The antibody Fv in this run covered an arginine-rich patch of helices and an adjoining loop on a bacterial DUF559 domain-containing protein. All structures and binding outcomes here were computed, and none was measured.

Target sequence: MRDLHSRRLVPRARELRGAMTPAERRLWFDLLRSHPVRFRRQVPLLGFILDFYAPSARVCVEVDGASHDSPDAVAYDAERSRGLAGAGIRVLRVRNVEVMRNLPGVAALIESSLRE

Starting Fv: VH: EVQLVQSGAEVKKPGSSVKVSCKASGGTFSNRYLSWVRQAPGQGLEWMGGIDISDGDTNYAQKFQGRVTITADESTSTAYMELSSLRSEDTAVYYCARLNLYSPFQKPSWGQGTLVTVSS VL: NFMLTQPHSVSESPGKTVTISCTRSSGEIELYYVYWYQQRPGSAPTTVIYRNKNRQSGVPDRFSGSIDSSSNSASLTISGLKTEDEADYYCQSIDYDLEAPVFGGGTKLTVL

Structure prediction before any mutation:
């Protein structure tokens, strides 16, 4: 029997890929798509949708906008952080403005995470 | 830096196919996404398609959809571009290239080019 | 979908300064990186400028790139022109919807 949860997540992943922000587009097309370590975008994993994920390195890169505006958003982020850490996935959060104005700095942070 | 070294020039008849290779010299592929770009005599650069070398996922320019096939063999660090149903208008220099931004892990940018001449 | 428009040719004397324009037909130029390539006669292209204004390793500092939002264009500026700068120059951006590079038509620089 095929996993019904995985099929339900697929439409949402496609929605998120079609709704990438300008910063997420820049990060993907101008950096991560050609990176020697394979990253994938909008990856459904552990009940979450990861912005960019490298399976071989177990590194997730997330472009952070404003994430503390509501109790539900704070609770979701906390559950997400615990779930991913429990699976041994390292999450690197980068700010939108850093991607748009300091992509070299973001690239350096990604390289540092891949080495650990 | 890794150099992109391409196969030699070819002369082909109309209606045939050509397969051009692009090898990452001096190591394994350091770039994951590789593009193929051609240049007809006296003309500009024309993107044909690209491949994610890690999983073989491809995308093609609409003009070449159905005639071009791009593949890669990670074990030999070699990518290939095959163009079928050749016409005289396909006479061009064909390049493999990394067209993305400079970064510590994206070098070098262009192969030396392969001249394909299509004539009767 | 967009086009990048370059002048077909430019010329200038050794020691002088030349600017090659690259005008984007739609979408705001500042939201997309511009790359510049040099192609000398009989040779493959080489990268000169990446991400609007960054010089590739080995490129002299007399080459510079810039963005002008008011004209929706990018520019490659070469000061102190040398005869070795005689080449074709191409600008390029990525079309994120087509997931594909888009090249300008190219500019032939003649150093007289």
């Amino acid at each position: 029997m095929r996993d019904l949860h995985s099929r339900r997540l697929v439409p949402r992943a496609r929605e998120l890929r079609g709704a990438m922000t300008p910063a997420e587009r820049r990060l993907w097309f101008d950096l991560l798509r050609s990176h020697p370590v394979r990253f994938r975008r909008q990856v459904p994993l552990l009940g979450f949708i990861l912005d960019f994920y490298a399976p071989s390195a177990r590194v997730c890169v997330e472009v952070d906008g404003a994430s503390h505006d509501s109790p539900d958003a704070v609770a979701y982020d906390a559950e997400r952080s615990r779930g991913l850490a429990g699976a041994g996935i390292r999450v690197l959060r980068v700010r939108n403005v850093e991607v748009m104005r300091n992509l070299p700095g973001v690239a350096a942070l990604i390289e540092s995470s891949l080495r650990e | 830096e890794v150099q992109l070294v391409q196969s030699g020039a070819e002369v082909k008849k109309p209606g045939s196919s050509v397969k051009v290779s692009c090898k990452a010299s001096g190591g394994t592929f350091s770039n994951r996404y590789l593009s193929w770009v051609r240049q007809a005599p006296g003309q500009g650069l024309e993107w044909m398609g690209g491949i994610d070398i890690s999983d073989g996922d491809t995308n093609y320019a609409q003009k070449f959809q159905g005639r071009v096939t791009i593949t890669a063999d990670e074990s030999t660090s070699t990518a290939y571009m095959e163009l079928s149903s050749l016409r005289s208008e396909d006479t061009a220099v064909y390049y493999c290239a990394r067209l993305n931004l400079y970064s510590p892990f994206q070098k070098p940018s262009w192969g030396q080019g392969t001249l394909v001449t299509v004539s009767s | 979908n967009f086009m990048l428009t370059q002048p077909h040719s430019v010329s200038e004397s050794p020691g002088k300064t030349v600017t090659i324009s690259c005008t984007r037909s739609s979408g705001e130029i500042e939201l997309y990186y511009v790359y510049w390539y040099q192609q000398r006669p009989g040779s493959a292209p080489t990268t000169v400028i990446y991400r609007n204004k960054n010089r590739q390793s080995g490129v002299p500092d007399r080459f510079s790139g810039s963005i002008d939002s008011s004209s929706n264009s990018a520019s490659l500026t070469i000061s102190g022109l040398k005869t070795e700068d005689e080449a074709d120059y191409y600008c390029q951006s990525i079309d994120y919807d087509l997931e594909a590079p888009v090249f300008g038509g190219g500019t032939k620089l003649t150093v007289l």

Binder residues carry HC or LC for the heavy or light chain, and unprefixed residues are the target's. Numbering is sequential along each chain and follows no antibody scheme. The parent sequence means the best design at that point.

At the start, the light chain sat against Arg25, Arg26, Phe29 and Asp30, while the heavy chain covered Arg33, Ser34 and Arg38.

## Trial 1: HC L101F, HC S103T

Both edits fell in CDR-H3, where HC Leu101 grazed Asp30 and Leu31, and HC Ser103 just reached Leu31. The variant was predicted to bind more tightly than the starting design and became the parent sequence.

HC Phe101 only brushed Asp30 and Ser34, and HC Thr103 had no consistent partner, so the contacts did not explain the gain.

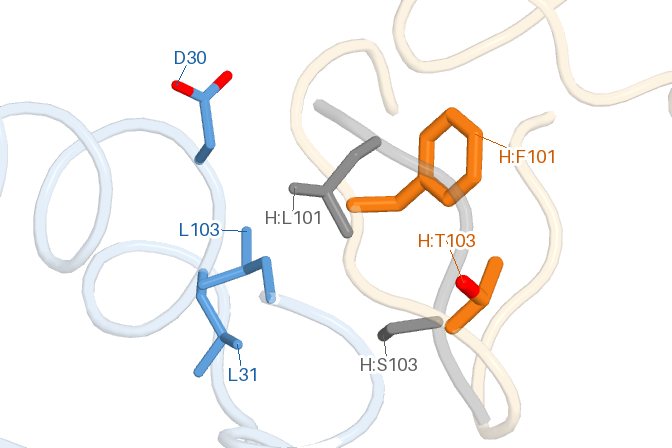
HC L101F and HC S103T near Asp30, Leu31 and Leu103, with old side chains gray, new ones orange and target residues blue. In every panel, a dashed line is a polar contact in that particular model; the text follows the consensus of the predictions, so the two can differ.

## Trial 2: LC L31D

LC Leu31, in CDR-L1, hydrogen-bonded to Arg26 through its own backbone. Benchmarked against the parent sequence, LC L31D ranked higher for predicted binding and was kept.

The aspartate held the same bond and added no contact. A negative charge plausibly suited this basic neighborhood better than a hydrophobic side chain did.

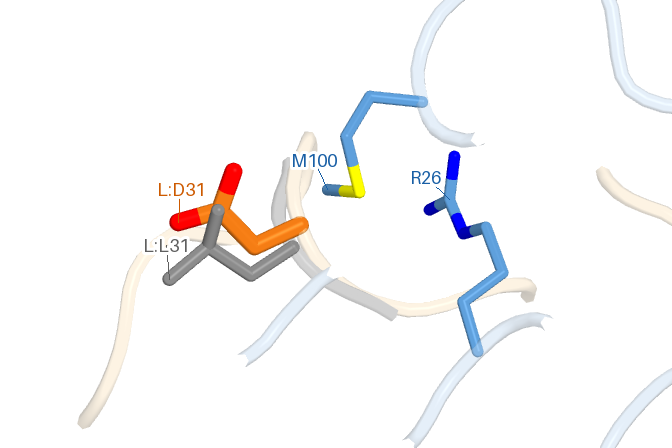
LC L31D beside Arg26 and Met100.

## Trial 3: LC D31N, LC Y96H, LC E99D

LC Asp31 had its backbone bond to Arg26. In CDR-L3, LC Tyr96 lay against Arg25, Arg26 and Phe29 and hydrogen-bonded to Asp30, while LC Glu99 touched Phe29 and formed a salt bridge with Arg41. In the model, the variant looked like a far worse binder than the parent sequence, and it was dropped.

LC Asn31 kept the backbone bond and touched Met100, but LC His96 and the unedited LC Tyr35 no longer bonded to Asp30. The shorter LC Asp99 paired with Arg33 instead of Arg41. Losing the Arg41 bridge or the charge of LC Asp31 may have hurt, though the edits could not be separated.

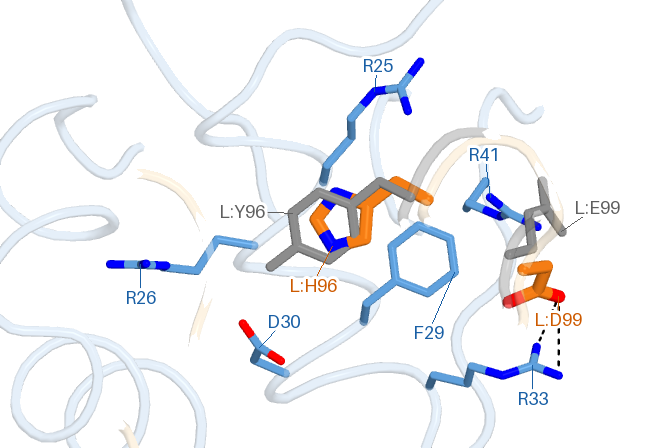
LC Y96H and LC E99D with Arg25, Arg26, Phe29, Asp30, Arg33 and Arg41.

## Trial 4: LC Y96W, LC E99I

These edits replaced two residues resting on Phe29: LC Tyr96, bonded to Asp30, and LC Glu99, paired with Arg41. My read of the prediction was a large probable loss in affinity, and the parent sequence stayed.

No reliable binding pose emerged. Isoleucine cannot form a salt bridge, and tryptophan may have been too bulky, but neither explanation could be checked.

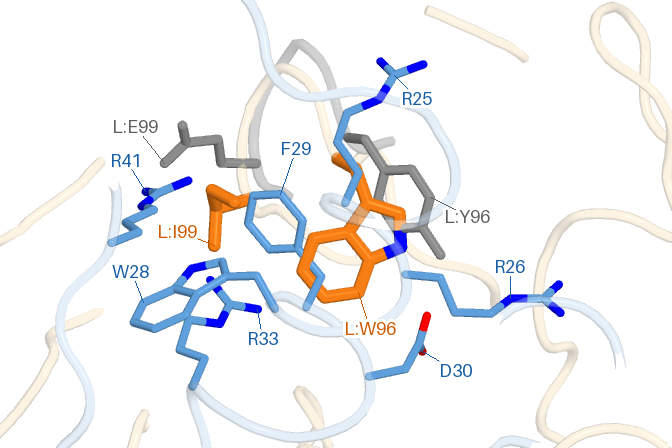
LC Y96W and LC E99I laid onto the parent sequence's pose, near Arg25, Phe29, Asp30 and Arg41.

## Trial 5: LC Y96H, LC D97W, LC P101E

Within CDR-L3, LC Tyr96 contacted Arg25, Arg26, Phe29 and Asp30, LC Asp97 formed a salt bridge with Arg25, and LC Pro101 made no lasting contact. On this prediction, the edits made binding stronger, and all three were carried forward.

LC His96 kept the tyrosine's contacts and added a backbone hydrogen bond to Arg25. LC Trp97 lay against Arg25, and LC Glu101 paired with Arg33. Elsewhere, LC Glu30 and LC Asp31 gained salt bridges to Arg101, while LC Tyr35 lost its bond to Asp30. The new charge pairs and aromatic packing were plausible contributors. LC Y96H had also appeared in trial 3, so the accompanying edits evidently mattered.

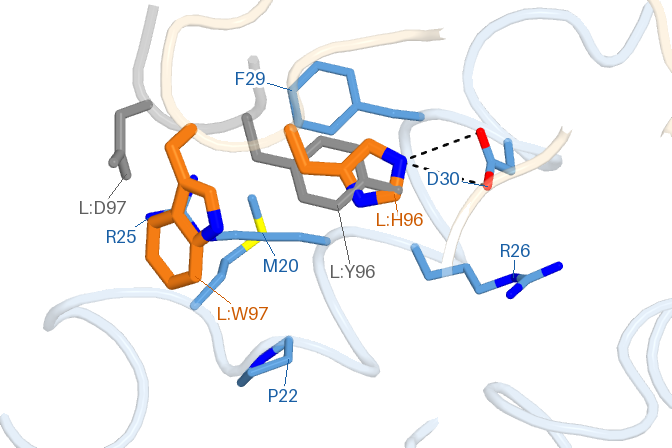
LC Y96H and LC D97W with Arg25, Arg26, Phe29 and Asp30.

## Trial 6: HC R32N, HC F105D

HC Arg32, in CDR-H1, touched Ser34, Pro36 and Arg38 and hydrogen-bonded to the backbone of His35, Val37 and Phe39. HC Phe105, in CDR-H3, rested on Pro36 and Glu111. With both replaced, the Fv was predicted to bind far more loosely and was discarded.

The variant could not be placed with confidence. Asparagine probably lacked the reach for those backbone bonds, and aspartate would have swapped an aromatic surface for a like charge near Glu111.

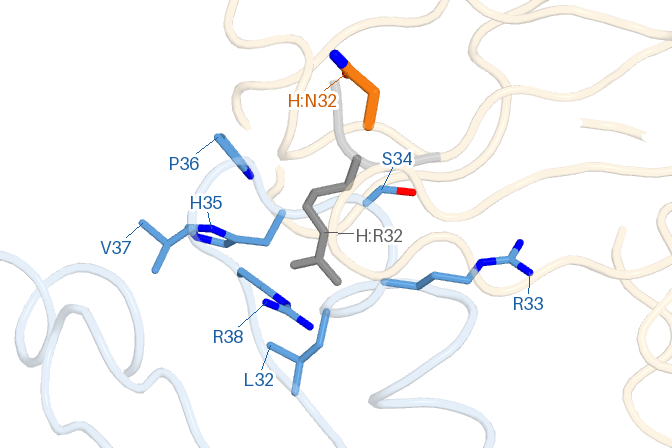
HC R32N laid onto the parent sequence's pose, beside the target stretch from Leu32 to Arg38.

## Trial 7: HC S54E, LC H96R, LC W97G

HC Ser54, in CDR-H2, touched Arg38. LC His96 contacted Arg25, Arg26, Phe29 and Asp30, and LC Trp97 covered Arg25. Against the parent sequence, the variant ranked lower for computed binding and was not kept.

Salt bridges formed from HC Glu54 to Arg40, LC Arg96 to Asp30 and LC Glu99 to Arg25. However, LC Arg96 also sat close to the positive Arg26, LC Gly97 had no stable contact, and HC Tyr102 lost packing against His35 and Glu111. Repulsion and lost packing may have outweighed the new bridges.

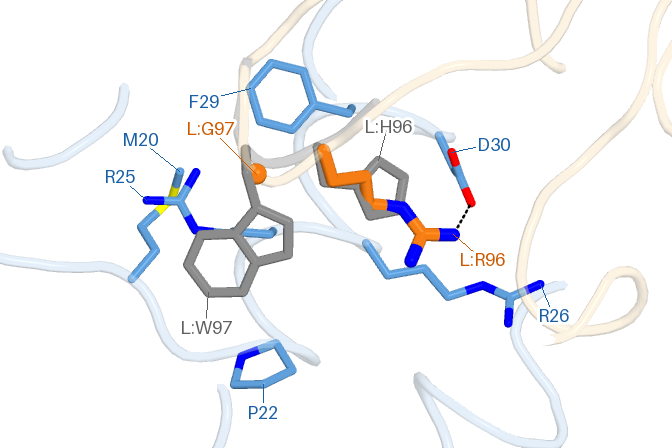
LC H96R and LC W97G with Arg25, Arg26, Phe29 and Asp30.

## Trial 8: HC S54G, HC Q106N

HC Ser54 lay against Arg38, while HC Gln106, in CDR-H3, touched Pro36 and hydrogen-bonded to the Ser34 backbone. The modelled variant looked like a better binder than the parent sequence and replaced it.

HC Gly54 hardly reached Arg38, and HC Asn106 kept the Ser34 bond without touching Pro36. HC Tyr102 gained contact with Ser34, while the bonds from LC His96 to Asp30 and LC Glu30 to Arg26 disappeared. The shorter amide may have let CDR-H3 settle closer, but the contacts gave no clear explanation.

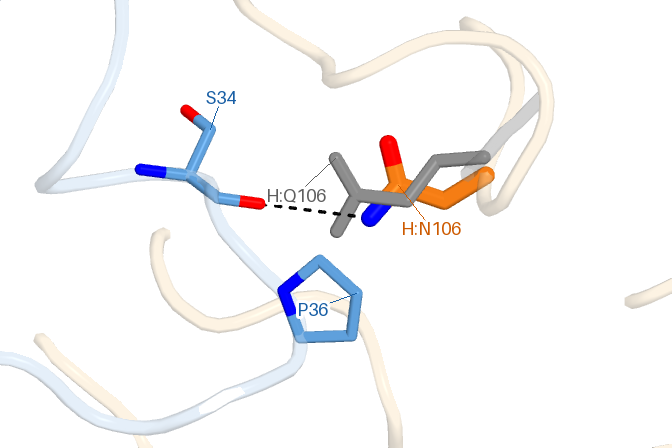
HC Q106N beside Ser34 and Pro36.

## Trial 9: HC D55Y, HC Y102W

HC Asp55, in CDR-H2, only grazed Arg38. HC Tyr102, in CDR-H3, nestled among Leu31, Ser34, His35 and Pro36 and hydrogen-bonded to Glu111. I read this prediction as probably no real difference in affinity, and the parent sequence stayed.

HC Tyr55 bonded to the Arg38 backbone and lay along Arg38, Phe39 and Arg40. HC Trp102 kept Leu31 but otherwise moved to Asp30, Leu103, Pro104 and Ala107, and LC Glu30 lost Arg101. Gains and losses may have cancelled.

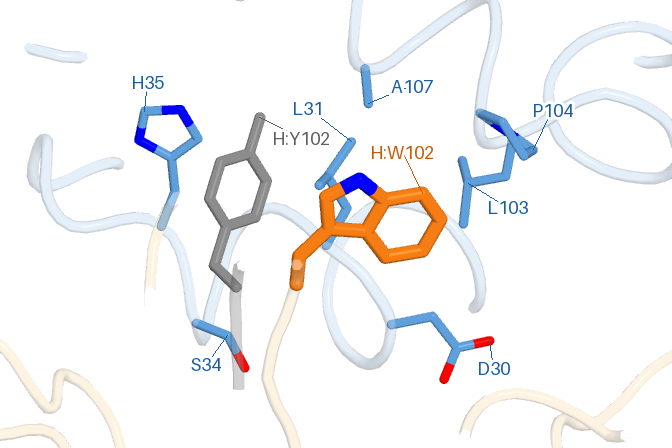
HC Y102W among Asp30, Leu31, Ser34, His35, Leu103, Pro104 and Ala107.

## Trial 10: HC Y33R

HC Tyr33, in CDR-H1, rested against the target's Arg33. On this prediction, HC Y33R made binding much weaker, and it was rejected.

The new arginine still touched Arg33, bringing two positive charges together. The pose shifted, and HC Asn100 lost its hydrogen bond to Arg33. With only one edit involved, charge repulsion was the likely cause.

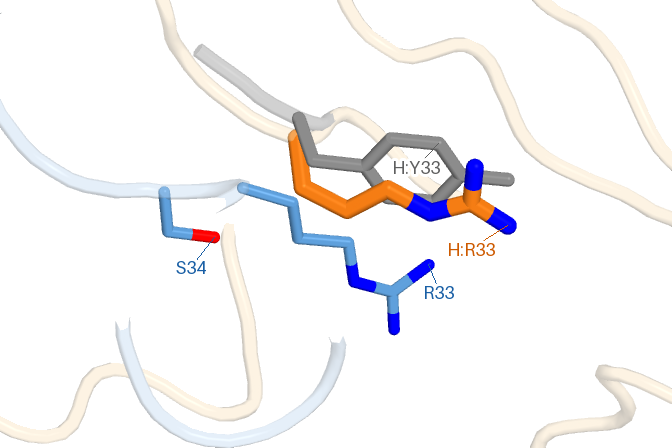
HC Y33R beside the target's Arg33 and Ser34.

## Trial 11: HC N106L, LC E30W

HC Asn106 hydrogen-bonded to the Ser34 backbone, and LC Glu30, in CDR-L1, formed a salt bridge with Arg101. The edited Fv was expected to bind more loosely than the parent sequence and was set aside.

HC Leu106 touched Pro36 but could not make the hydrogen bond, and LC Trp30 merely skimmed Arg26 and Arg101. HC Asn100 lost its Arg33 bond, and HC Tyr102 came away from Ser34 and His35. A loosened CDR-H3 was one plausible cause, and poorer packing against Arg101 another.

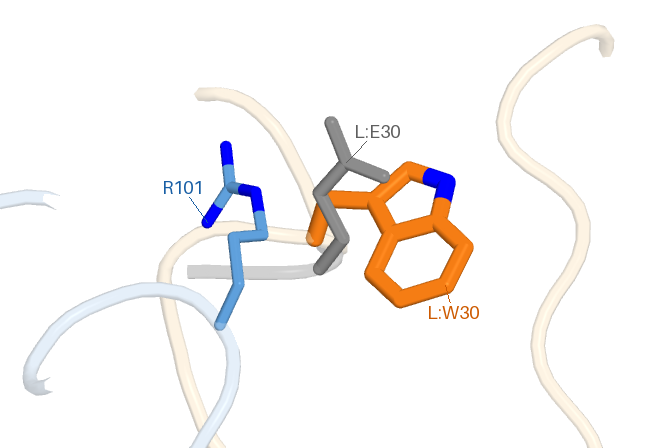
LC E30W beside Arg101.

## Trial 12: LC H96Y, LC E101A

LC His96 lay against Arg25, Arg26 and Phe29, and LC Glu101 paired with Arg33. Benchmarked against the parent sequence, the variant ranked lower for predicted binding and was dropped.

LC Tyr96 kept the histidine's contacts, and both it and LC Tyr35 bonded to Asp30 again. LC Ala101 had no regular partner, however, and HC Asn100 lost its bonds to Arg33 and Ser34. The missing Arg33 salt bridge seemed the likelier culprit, although it was not tested alone.

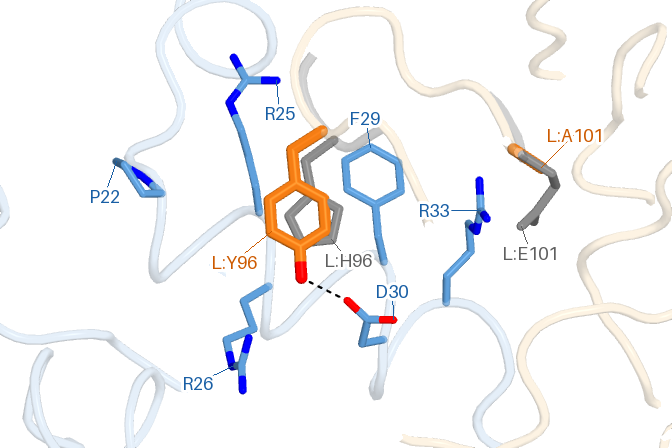
LC H96Y and LC E101A with Arg25, Arg26, Phe29, Asp30 and Arg33.

## Trial 13: HC N100T, LC E30Y

HC Asn100, in CDR-H3, hydrogen-bonded to Arg33 and, through its backbone, to Ser34. LC Glu30 both packed and paired with Arg101. In the model, the variant looked neither better nor worse than the parent sequence, which was retained.

HC Thr100 kept only the Ser34 bond, and LC Tyr30 lay against Arg101 without a salt bridge. The two lost polar contacts were apparently dispensable, or were offset by a new bond from HC Arg32 to the His35 backbone.

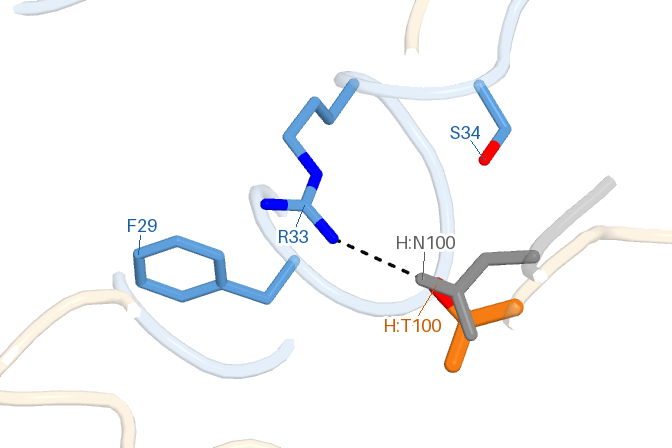
HC N100T with Phe29, Arg33 and Ser34.

## Trial 14: LC H96D

LC His96 rested against Arg25, Arg26 and Phe29 and made a backbone bond to Arg25. My read on LC H96D was a large predicted loss in affinity, and the edit was not kept.

There was no trustworthy pose to inspect. Despite the nearby arginines, aspartate probably suffered from losing the ring's packing and from sitting near the negative Asp30.

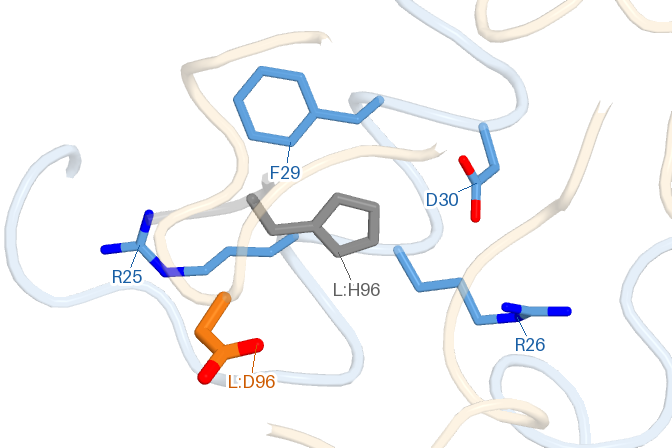
LC H96D laid onto the parent sequence's pose, with Arg25, Arg26, Phe29 and Asp30.

## The best design and what the predictions favored

The best design came from trial 8 and ranked far above the start for predicted binding, with a confidently modelled interface. It carried HC S54G, L101F, S103T and Q106N, together with LC L31D, Y96H, D97W and P101E.

Final Fv: VH: EVQLVQSGAEVKKPGSSVKVSCKASGGTFSNRYLSWVRQAPGQGLEWMGGIDIGDGDTNYAQKFQGRVTITADESTSTAYMELSSLRSEDTAVYYCARLNFYTPFNKPSWGQGTLVTVSS VL: NFMLTQPHSVSESPGKTVTISCTRSSGEIEDYYVYWYQQRPGSAPTTVIYRNKNRQSGVPDRFSGSIDSSSNSASLTISGLKTEDEADYYCQSIDHWLEAEVFGGGTKLTVL

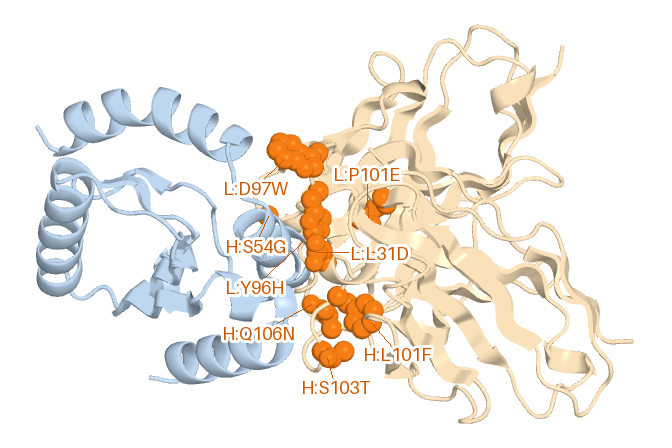
The final complex, with the target pale blue, the binder pale orange and side chains that differ from the start shown as orange spheres.

On the light chain, the predictions favored rings against the helix bearing Arg25 and Phe29: histidine or tyrosine at LC 96, with tryptophan at LC 97. They also favored acids facing arginines, namely LC Asp31 at Arg101, LC Glu99 at Arg41 and LC Glu101 at Arg33. Of those acids, only LC Asp31 was supported by a single-edit trial.

On the heavy chain, they favored a long hydrogen-bond donor, HC Arg32, reaching the target backbone, and a short amide, HC Asn106, at Ser34. Aromatics supplied the packing, with HC Tyr33 on Arg33 and HC Tyr102 and HC Phe105 around Pro36 and Glu111. Most of this evidence also came from combined edits.

The clearest things to avoid were a positive charge at HC 33 and an aspartate at LC 96. Variants that replaced LC Glu99, or HC Arg32 and HC Phe105 together, also fared badly. Extra salt bridges did not guarantee better predicted binding, so a new charge looked most promising where it faced an opposite charge, had no like-charged neighbor and left the aromatic packing intact.